Designing a nanobody against an ASCH domain-containing protein

The target is an ASCH domain-containing protein from Nostocales: MKALSVRQPWAWAIIYALKNVENRGWPIHYRGDILIHAAKTCTKKEYQVAEEFGHCMGVVIPELISLRRGQVIGIVTIVDCQFSQVASGWGMPGQYHWKLENPREITPIPYIGQLGIFEVPDDLVREAIAHNQI

The starting nanobody, numbered sequentially along its chain: QVQLQESGGGLVQPGGSLRLSCAASGLTIDRSFMSWYRQAPGKERELVATTAGGGLFIQYADSVKGRFTISRDNAKNTVSLQMNSLKPEDTAVYYCNLRTYRNRRIPDYWGQGTQVTVSS

Backbone model:
């Protein structure tokens, strides 16, 4: 299954805070479900910058120590991609806005992320989805 | 009533400096995105600089990095843009923009703009 590595707390915001735009310097043509992998690296400064942004969006960001890293944490659907010169919601100006819908958590999957879009074995994903059903 | 008032525009020679200011009223800016955009005749409005919250989040357009500095004074409810090493290409109307979370939306507020002209 396709996956994208996203740094914390932005990965958390996608799954739990209705962050519906991923900002990238490159367009995406894929449409459909994608796994959100929380990147392993997150500095205190990166966290504080993102916390400030989140507060301006009306979001309370969890403490850095409580955020999952180095793991697949959820699934989201990519439904559109547009370049914008102007900020809109979670969308930053001068960026490609990857429009995201239907965020849902899964049982976390420890996994080494890669740059760009990468693959996670379907067996691991099916098990994580099955564990999340009760 | 949210209002934004820009000041500090004018005519300047290439290589010169200007400082733009934007005073906000009707809400405090400490939880807002404050931005400067510009628009030259016949072109789309583009980002110049943006800052959020206490000022740790800052973004510049590539064309102004190293020459322009955005700053905010939350106590005075103002945002400023220091523009150094000005070029003819910087000639535009400069707009102050405020974005804030209200009632599950992020409304935009715009100033009326201030003209910056860089000409010999």
């Amino acid at each position: 299954m396709k996956a994208l590595s996203v740094r914390q707390p932005w990965a958390w915001a996608i799954i739990y805070a209705l962050k519906n735009v991923e900002n990238r310097g490159w367009p995406i043509h894929y449409r459909g479900d994608i796994l959100i992998h929380a990147a392993k690296t997150c500095t205190k400064k990166e966290y504080q910058v993102a916390e400030e942004f989140g507060h301006c969006m009306g979001v309370v960001i969890p403490e850095l120590i409580s955020l999952r890293r180095g793991q697949v944490i959820g699934i989201v659907t990519i439904v559109d991609c547009q370049f914008s010169q102007v900020a809109s919601g979670w969308g930053m100006p001068g960026q490609y806005h990857w429009k995201l819908e239907n965020p849902r958590e899964i049982t976390p999957i420890p996994y080494i992320g890669q740059l760009g879009i990468f693959e996670v074995p379907d067996d691991l994903v099916r098990e994580a989805i099955a564990h999340n059903q009760i | 009533q949210v209002q934004l008032q820009e000041s500090g525009g004018g005519l300047v020679q290439p290589g010169g400096s200007l400082r733009l200011s934007c005073a906000a009223s009707g809400l405090t800016i400490d939880r807002s995105f404050m931005s400067w955009y510009r628009q030259a005749p016949g072109k789309e409005r583009e980002l110049v600089a943006t800052t959020a919250g206490g000022g740790l989040f800052i973004q510049y357009a590539d064309s102004v990095k190293g020459r322009f500095t955005i700053s905010r004074d939350n106590a005075k409810n103002t945002v400023s843009l220091q523009m150094n090493s000005l070029k003819p290409e910087d000639t535009a109307v400069y707009y102050c923009n405020l974005r804030t979370y209200r009632n599950r939306r992020i409304p935009d507020y715009w100033g009326q703009g201030t003209q910056v002209t860089v000409s010999s």

All structures and binding effects here are computed estimates that only experiments could confirm.

1. What do the swaps F33W and A52K do, given that binder F33 in CDR1 rests on target F53, C56 and M57, while binder A52 in CDR2 grazes target E52 and C56? The candidate comes out far behind the start in the prediction. It has no reliable pose, perhaps because two larger side chains crowd the target helix.

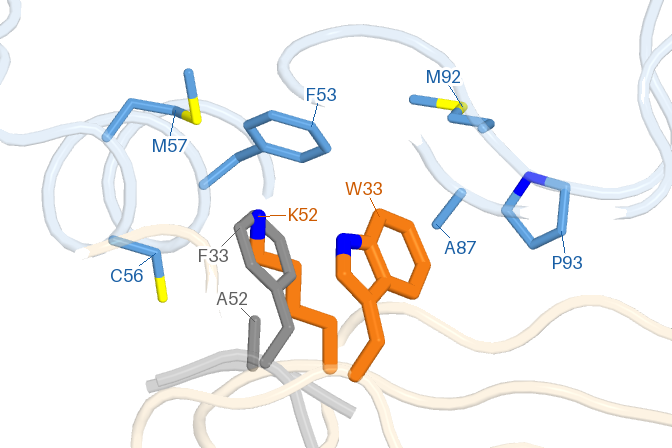
F33W and A52K, with old side chains in gray, new ones in orange and target residues, including F53, C56 and M57, in blue. These views use one predicted model apiece and draw its polar contacts as dashes; the text follows the consensus of the predictions, so the two can differ.

2. Binder L56 in CDR2 lies against target Q48 and E52, and its backbone hydrogen-bonds to that glutamate, so how does L56G fare? The modelled interaction gets much weaker. No dependable placement emerges. Glycine removes the side chain and loosens the backbone, and either effect could unsettle the loop.

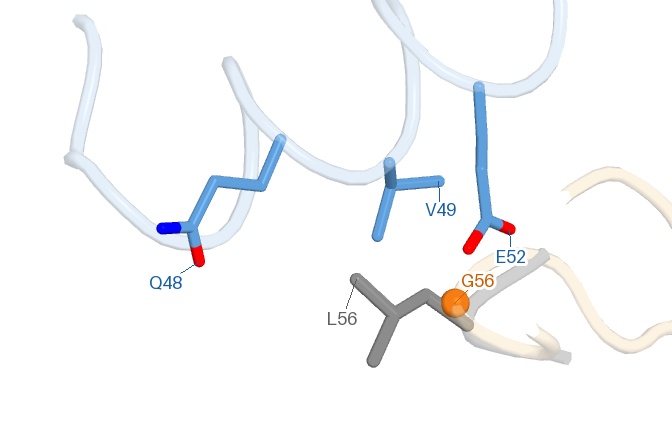
L56G laid onto the earlier design's pose, beside target Q48, V49 and E52.

3. What if F33M replaces the ring that meets target F53, C56 and M57, while A52D replaces the alanine near target E52 and C56? This candidate is far inferior by the score. Its pose is uncertain. The aspartate may repel target E52, or methionine may fit less well than a flat ring, but the pair does not separate these effects.

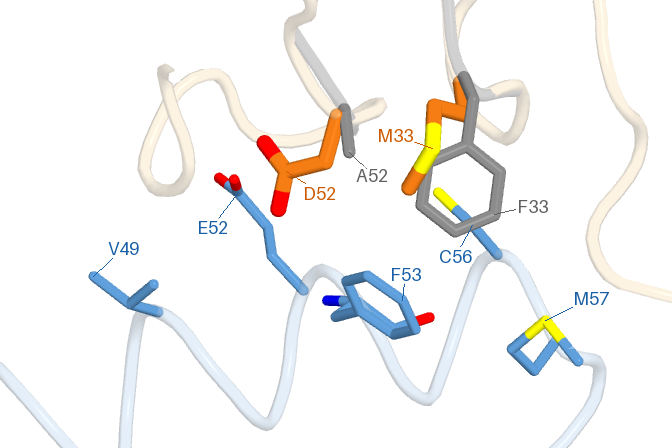
F33M and A52D laid onto the earlier design's pose, near target E52, F53, C56 and M57.

4. How do F33R, G54N and Y101R fare, when binder F33 touches target F53, C56 and M57, the backbone of binder G54 hydrogen-bonds to target E52, and binder Y101 in CDR3 covers target M57 and G58? Together they are predicted to destabilize the complex greatly. No contacts can be assigned reliably. Placing a charged arginine against a nonpolar patch is one plausible cause.

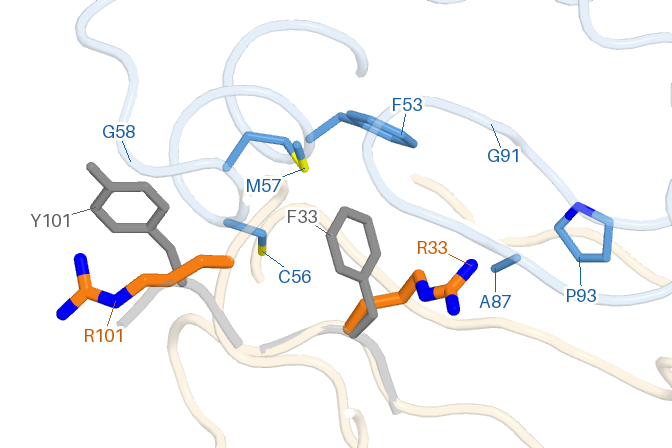
Y101R and F33R laid onto the earlier design's pose, near target F53, C56, M57 and G58.

5. Binder G55 in CDR2 also hydrogen-bonds to target E52 through its backbone, so what comes of adding a methyl group with G55A? The candidate falls far behind in the prediction and lacks a convincing pose. This turn may need a backbone shape that glycine adopts easily, or it may have no room for a side chain.

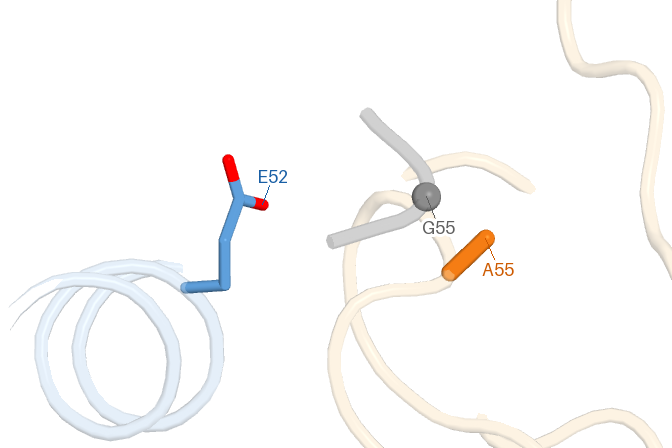
G55A beside target E52.

6. What happens with L56R and Y101T, which replace the leucine on target Q48 and E52 and the tyrosine on target M57 and G58? The modelled interaction gets weaker. Binder R56 keeps the leucine's contacts, including the backbone bond. Binder T101 touches target M57 and hydrogen-bonds to the backbone of target C56, while binder R31 gains contact with target H55. These contacts do not readily explain the decline.

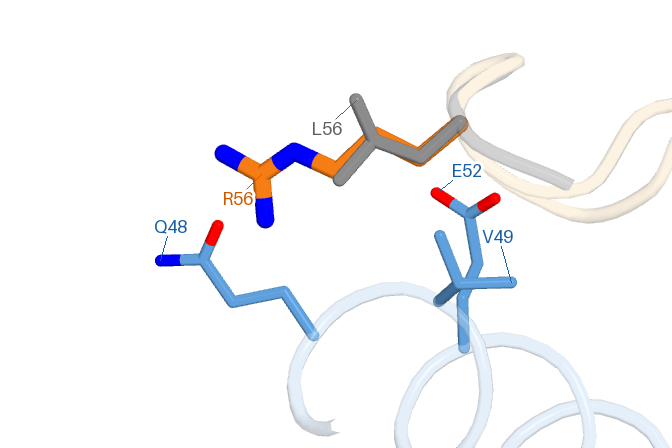
L56R beside target Q48, V49 and E52.

7. What does A52K do alone, at a position that only brushes target E52 and C56? It is far inferior by the score, with no trustworthy pose. Although lysine could in principle pair with the glutamate, the space probably suits a small side chain. This swap could by itself account for the first candidate's result, leaving the effect of F33W open.

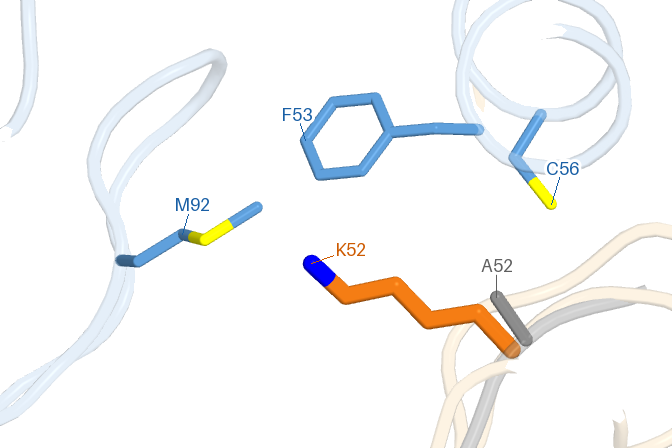
A52K near target F53, C56 and M92.

8. How about G54K with L56H, where both original residues hydrogen-bond to target E52 through the backbone and the leucine also leans on target Q48 and E52? The pair is predicted to destabilize the complex severely. The nanobody has no clear placement. As with G54N, losing the glycine may distort the turn, though neither swap is tested alone.

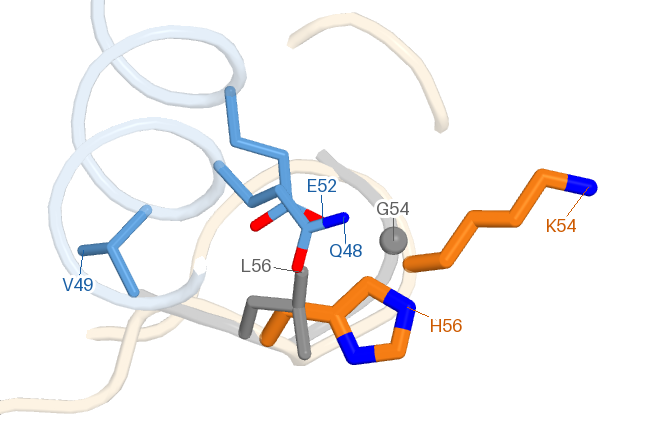
L56H and G54K laid onto the earlier design's pose, beside target Q48, V49 and E52.

9. Binder F33 sits on target F53, C56 and M57, and binder G53 skims target E52 and C56. Binder F57 nestles against target V49, F53 and M92, with a backbone bond to E52. What follows from F33W, G53Y and F57Y? The modelled interaction gets much weaker, so the start remains the running best. No pose is dependable, and a tyrosine in place of glycine may simply be too bulky.

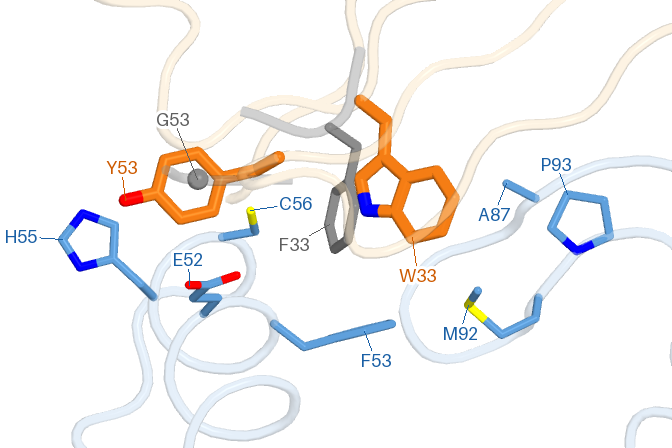
F33W and G53Y near target E52, F53, H55 and C56.

10. What about L56Y, F57Y and Y101K, replacing the leucine on target Q48 and E52, the phenylalanine on target V49, F53 and M92, and the tyrosine on target M57 and G58? This candidate comes out ahead in the prediction and becomes the running best. Both new tyrosines preserve the earlier contacts, and binder Y56 also reaches target V49. Binder K101 retains only target M57, while binder A52 settles against target E52. Broader coverage of the helix may help, but no single swap can take the credit.

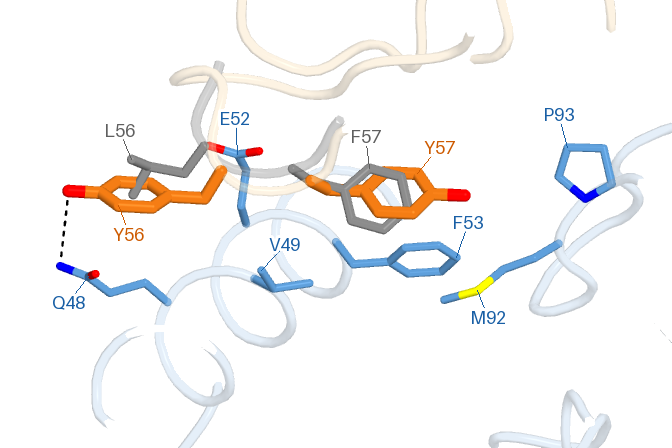
F57Y and L56Y with target Q48, V49, E52, F53 and M92.

11. Binder R31 in CDR1 lightly meets target H55 and C56, binder G53 grazes target E52 and C56, and binder Y56 spans target Q48, V49 and E52. Where do R31F, G53R and Y56T lead? The candidate is far inferior to the running best by the score. Binder F31 and R53 both touch target H55, and binder T56 contacts target K45, Q48 and V49 while adding a hydrogen bond to E52. However, binder G54 and Q59 lose their hydrogen bonds to target E52 and P93, respectively, suggesting that CDR2 has shifted.

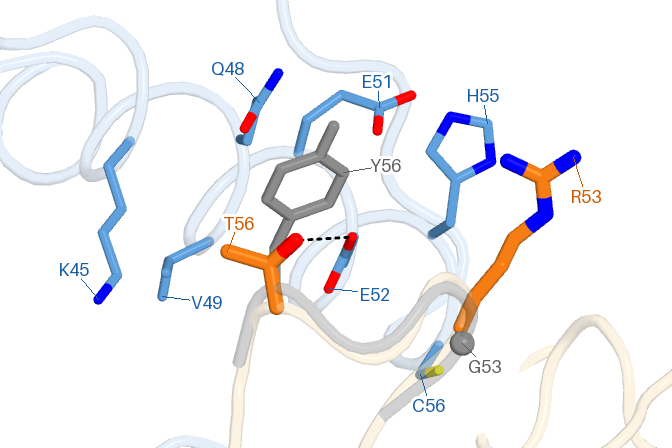
Y56T and G53R with target K45, Q48, V49, E52 and H55.

12. Binder D108 in CDR3 makes no lasting contact with the target, so what does D108Q do? It is predicted to stabilize the complex and joins the running best. The glutamine hydrogen-bonds to the backbone of target A87, and binder W110 gains contact with target V86. A longer, neutral side chain that can donate a hydrogen bond probably suits this loop better than aspartate.

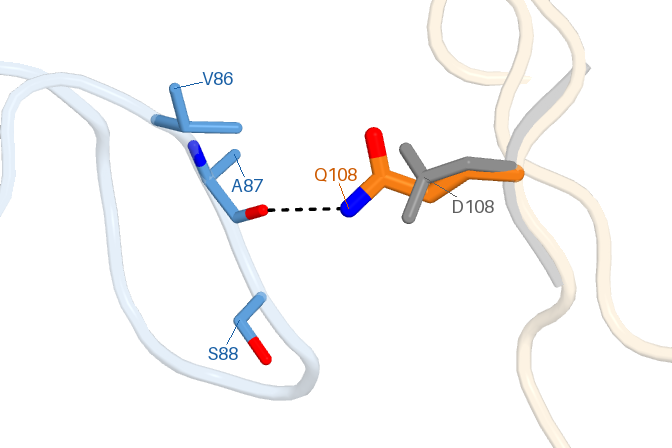
D108Q beside target V86, A87 and S88.

13. In CDR3, binder R99 touches target A87 and hydrogen-bonds to the backbone of target G89, while binder R104 has no regular partner. How do R99L and R104G fare? The modelled interaction gets stronger, and both swaps are carried forward. Binder L99 lies against target A87 and S88, binder I106 gains contact with target G89, and binder G104 remains unengaged. Binder R31 loses a hydrogen bond to target H55. Closer nonpolar packing or reduced positive charge may outweigh the lost bonds.

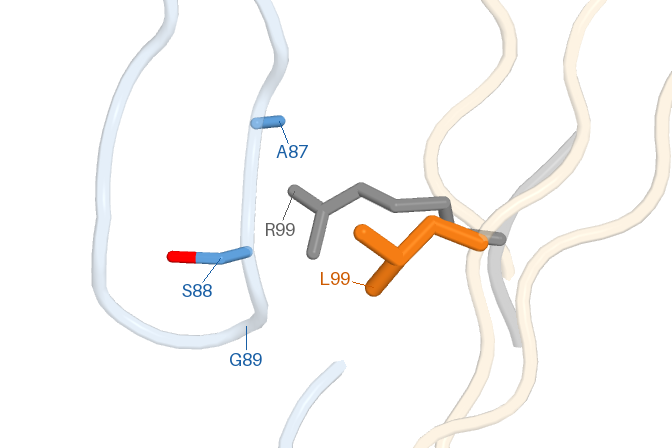
R99L beside target A87, S88 and G89.

14. What results from F33L, G53K and L99H, replacing the ring on target F53, C56 and M57, the glycine near target E52, and the leucine on target A87 and S88? The candidate comes out far behind in the prediction. Binder L33 keeps only target F53, and binder K53 hardly engages target E52 and H55. Binder H99 touches target S88 and bonds to the backbone of G89. Binder K101 gains a backbone bond with target C56 and contact with G58, but binder Q59 no longer rests on target P93. Thinner coverage of the nonpolar patch may contribute to the drop.

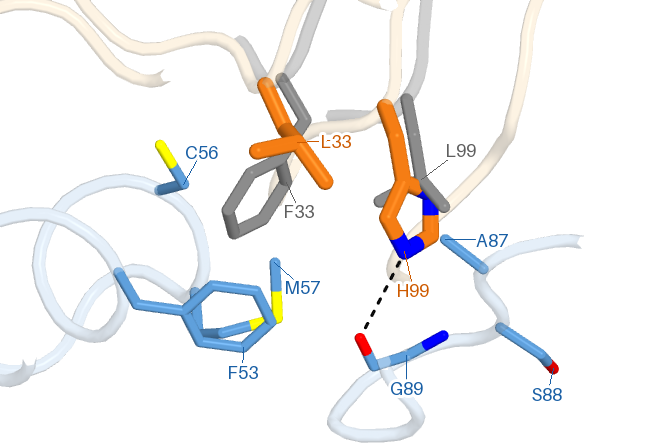
L99H and F33L with target F53, C56, M57, A87, S88 and G89.

15. Binder S32 in CDR1 just brushes target C56, next to binder F33 on target F53, C56 and M57, so what do S32I and F33Y do? They are predicted to destabilize the complex greatly, and the running best stands. No reliable pose emerges. The added hydroxyl may be hard to bury, or isoleucine may disturb the loop.

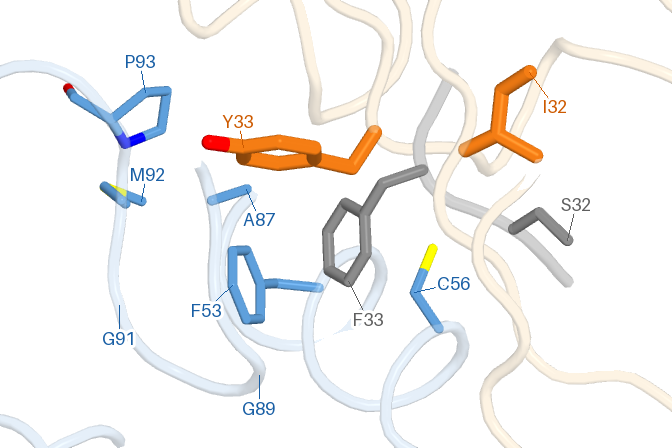
F33Y and S32I near target F53, C56, A87 and M92.

The best design overall carries L56Y, F57Y, R99L, Y101K, R104G and D108Q, and is far superior to the start by the score: QVQLQESGGGLVQPGGSLRLSCAASGLTIDRSFMSWYRQAPGKERELVATTAGGGYYIQYADSVKGRFTISRDNAKNTVSLQMNSLKPEDTAVYYCNLLTKRNGRIPQYWGQGTQVTVSS

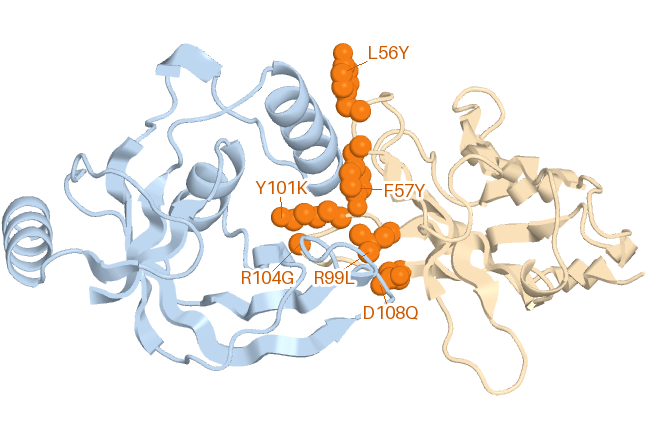
The final complex, with the target in pale blue, the binder in pale orange and side chains that differ from the start as orange spheres.

Along the target helix, the predictions favor phenylalanine at binder position 33, covering target F53, C56 and M57. Every candidate that replaces it falls far behind, though always with other swaps present. They also favor a compact CDR2 turn, with alanine at 52 and glycines at 53 to 55, and backbone hydrogen bonds from binder positions 54 to 57 to target E52. Aromatic side chains suit binder positions 56 and 57, covering target Q48, V49, F53 and M92. In the final model, binder Y56 also hydrogen-bonds to target Q48.

Along the target loop from V86 to P93, the predictions favor glutamine at binder position 108 and, less certainly, leucine at 99, alongside the unchanged binder residues Y37, L47, Q59, I106 and W110. They argue against lysine at binder position 52, alanine at 55 and glycine at 56, and probably against bulk at 53 or 54. Added contacts are no guarantee of stronger predicted binding, especially when existing contacts with target E52 and P93 are lost.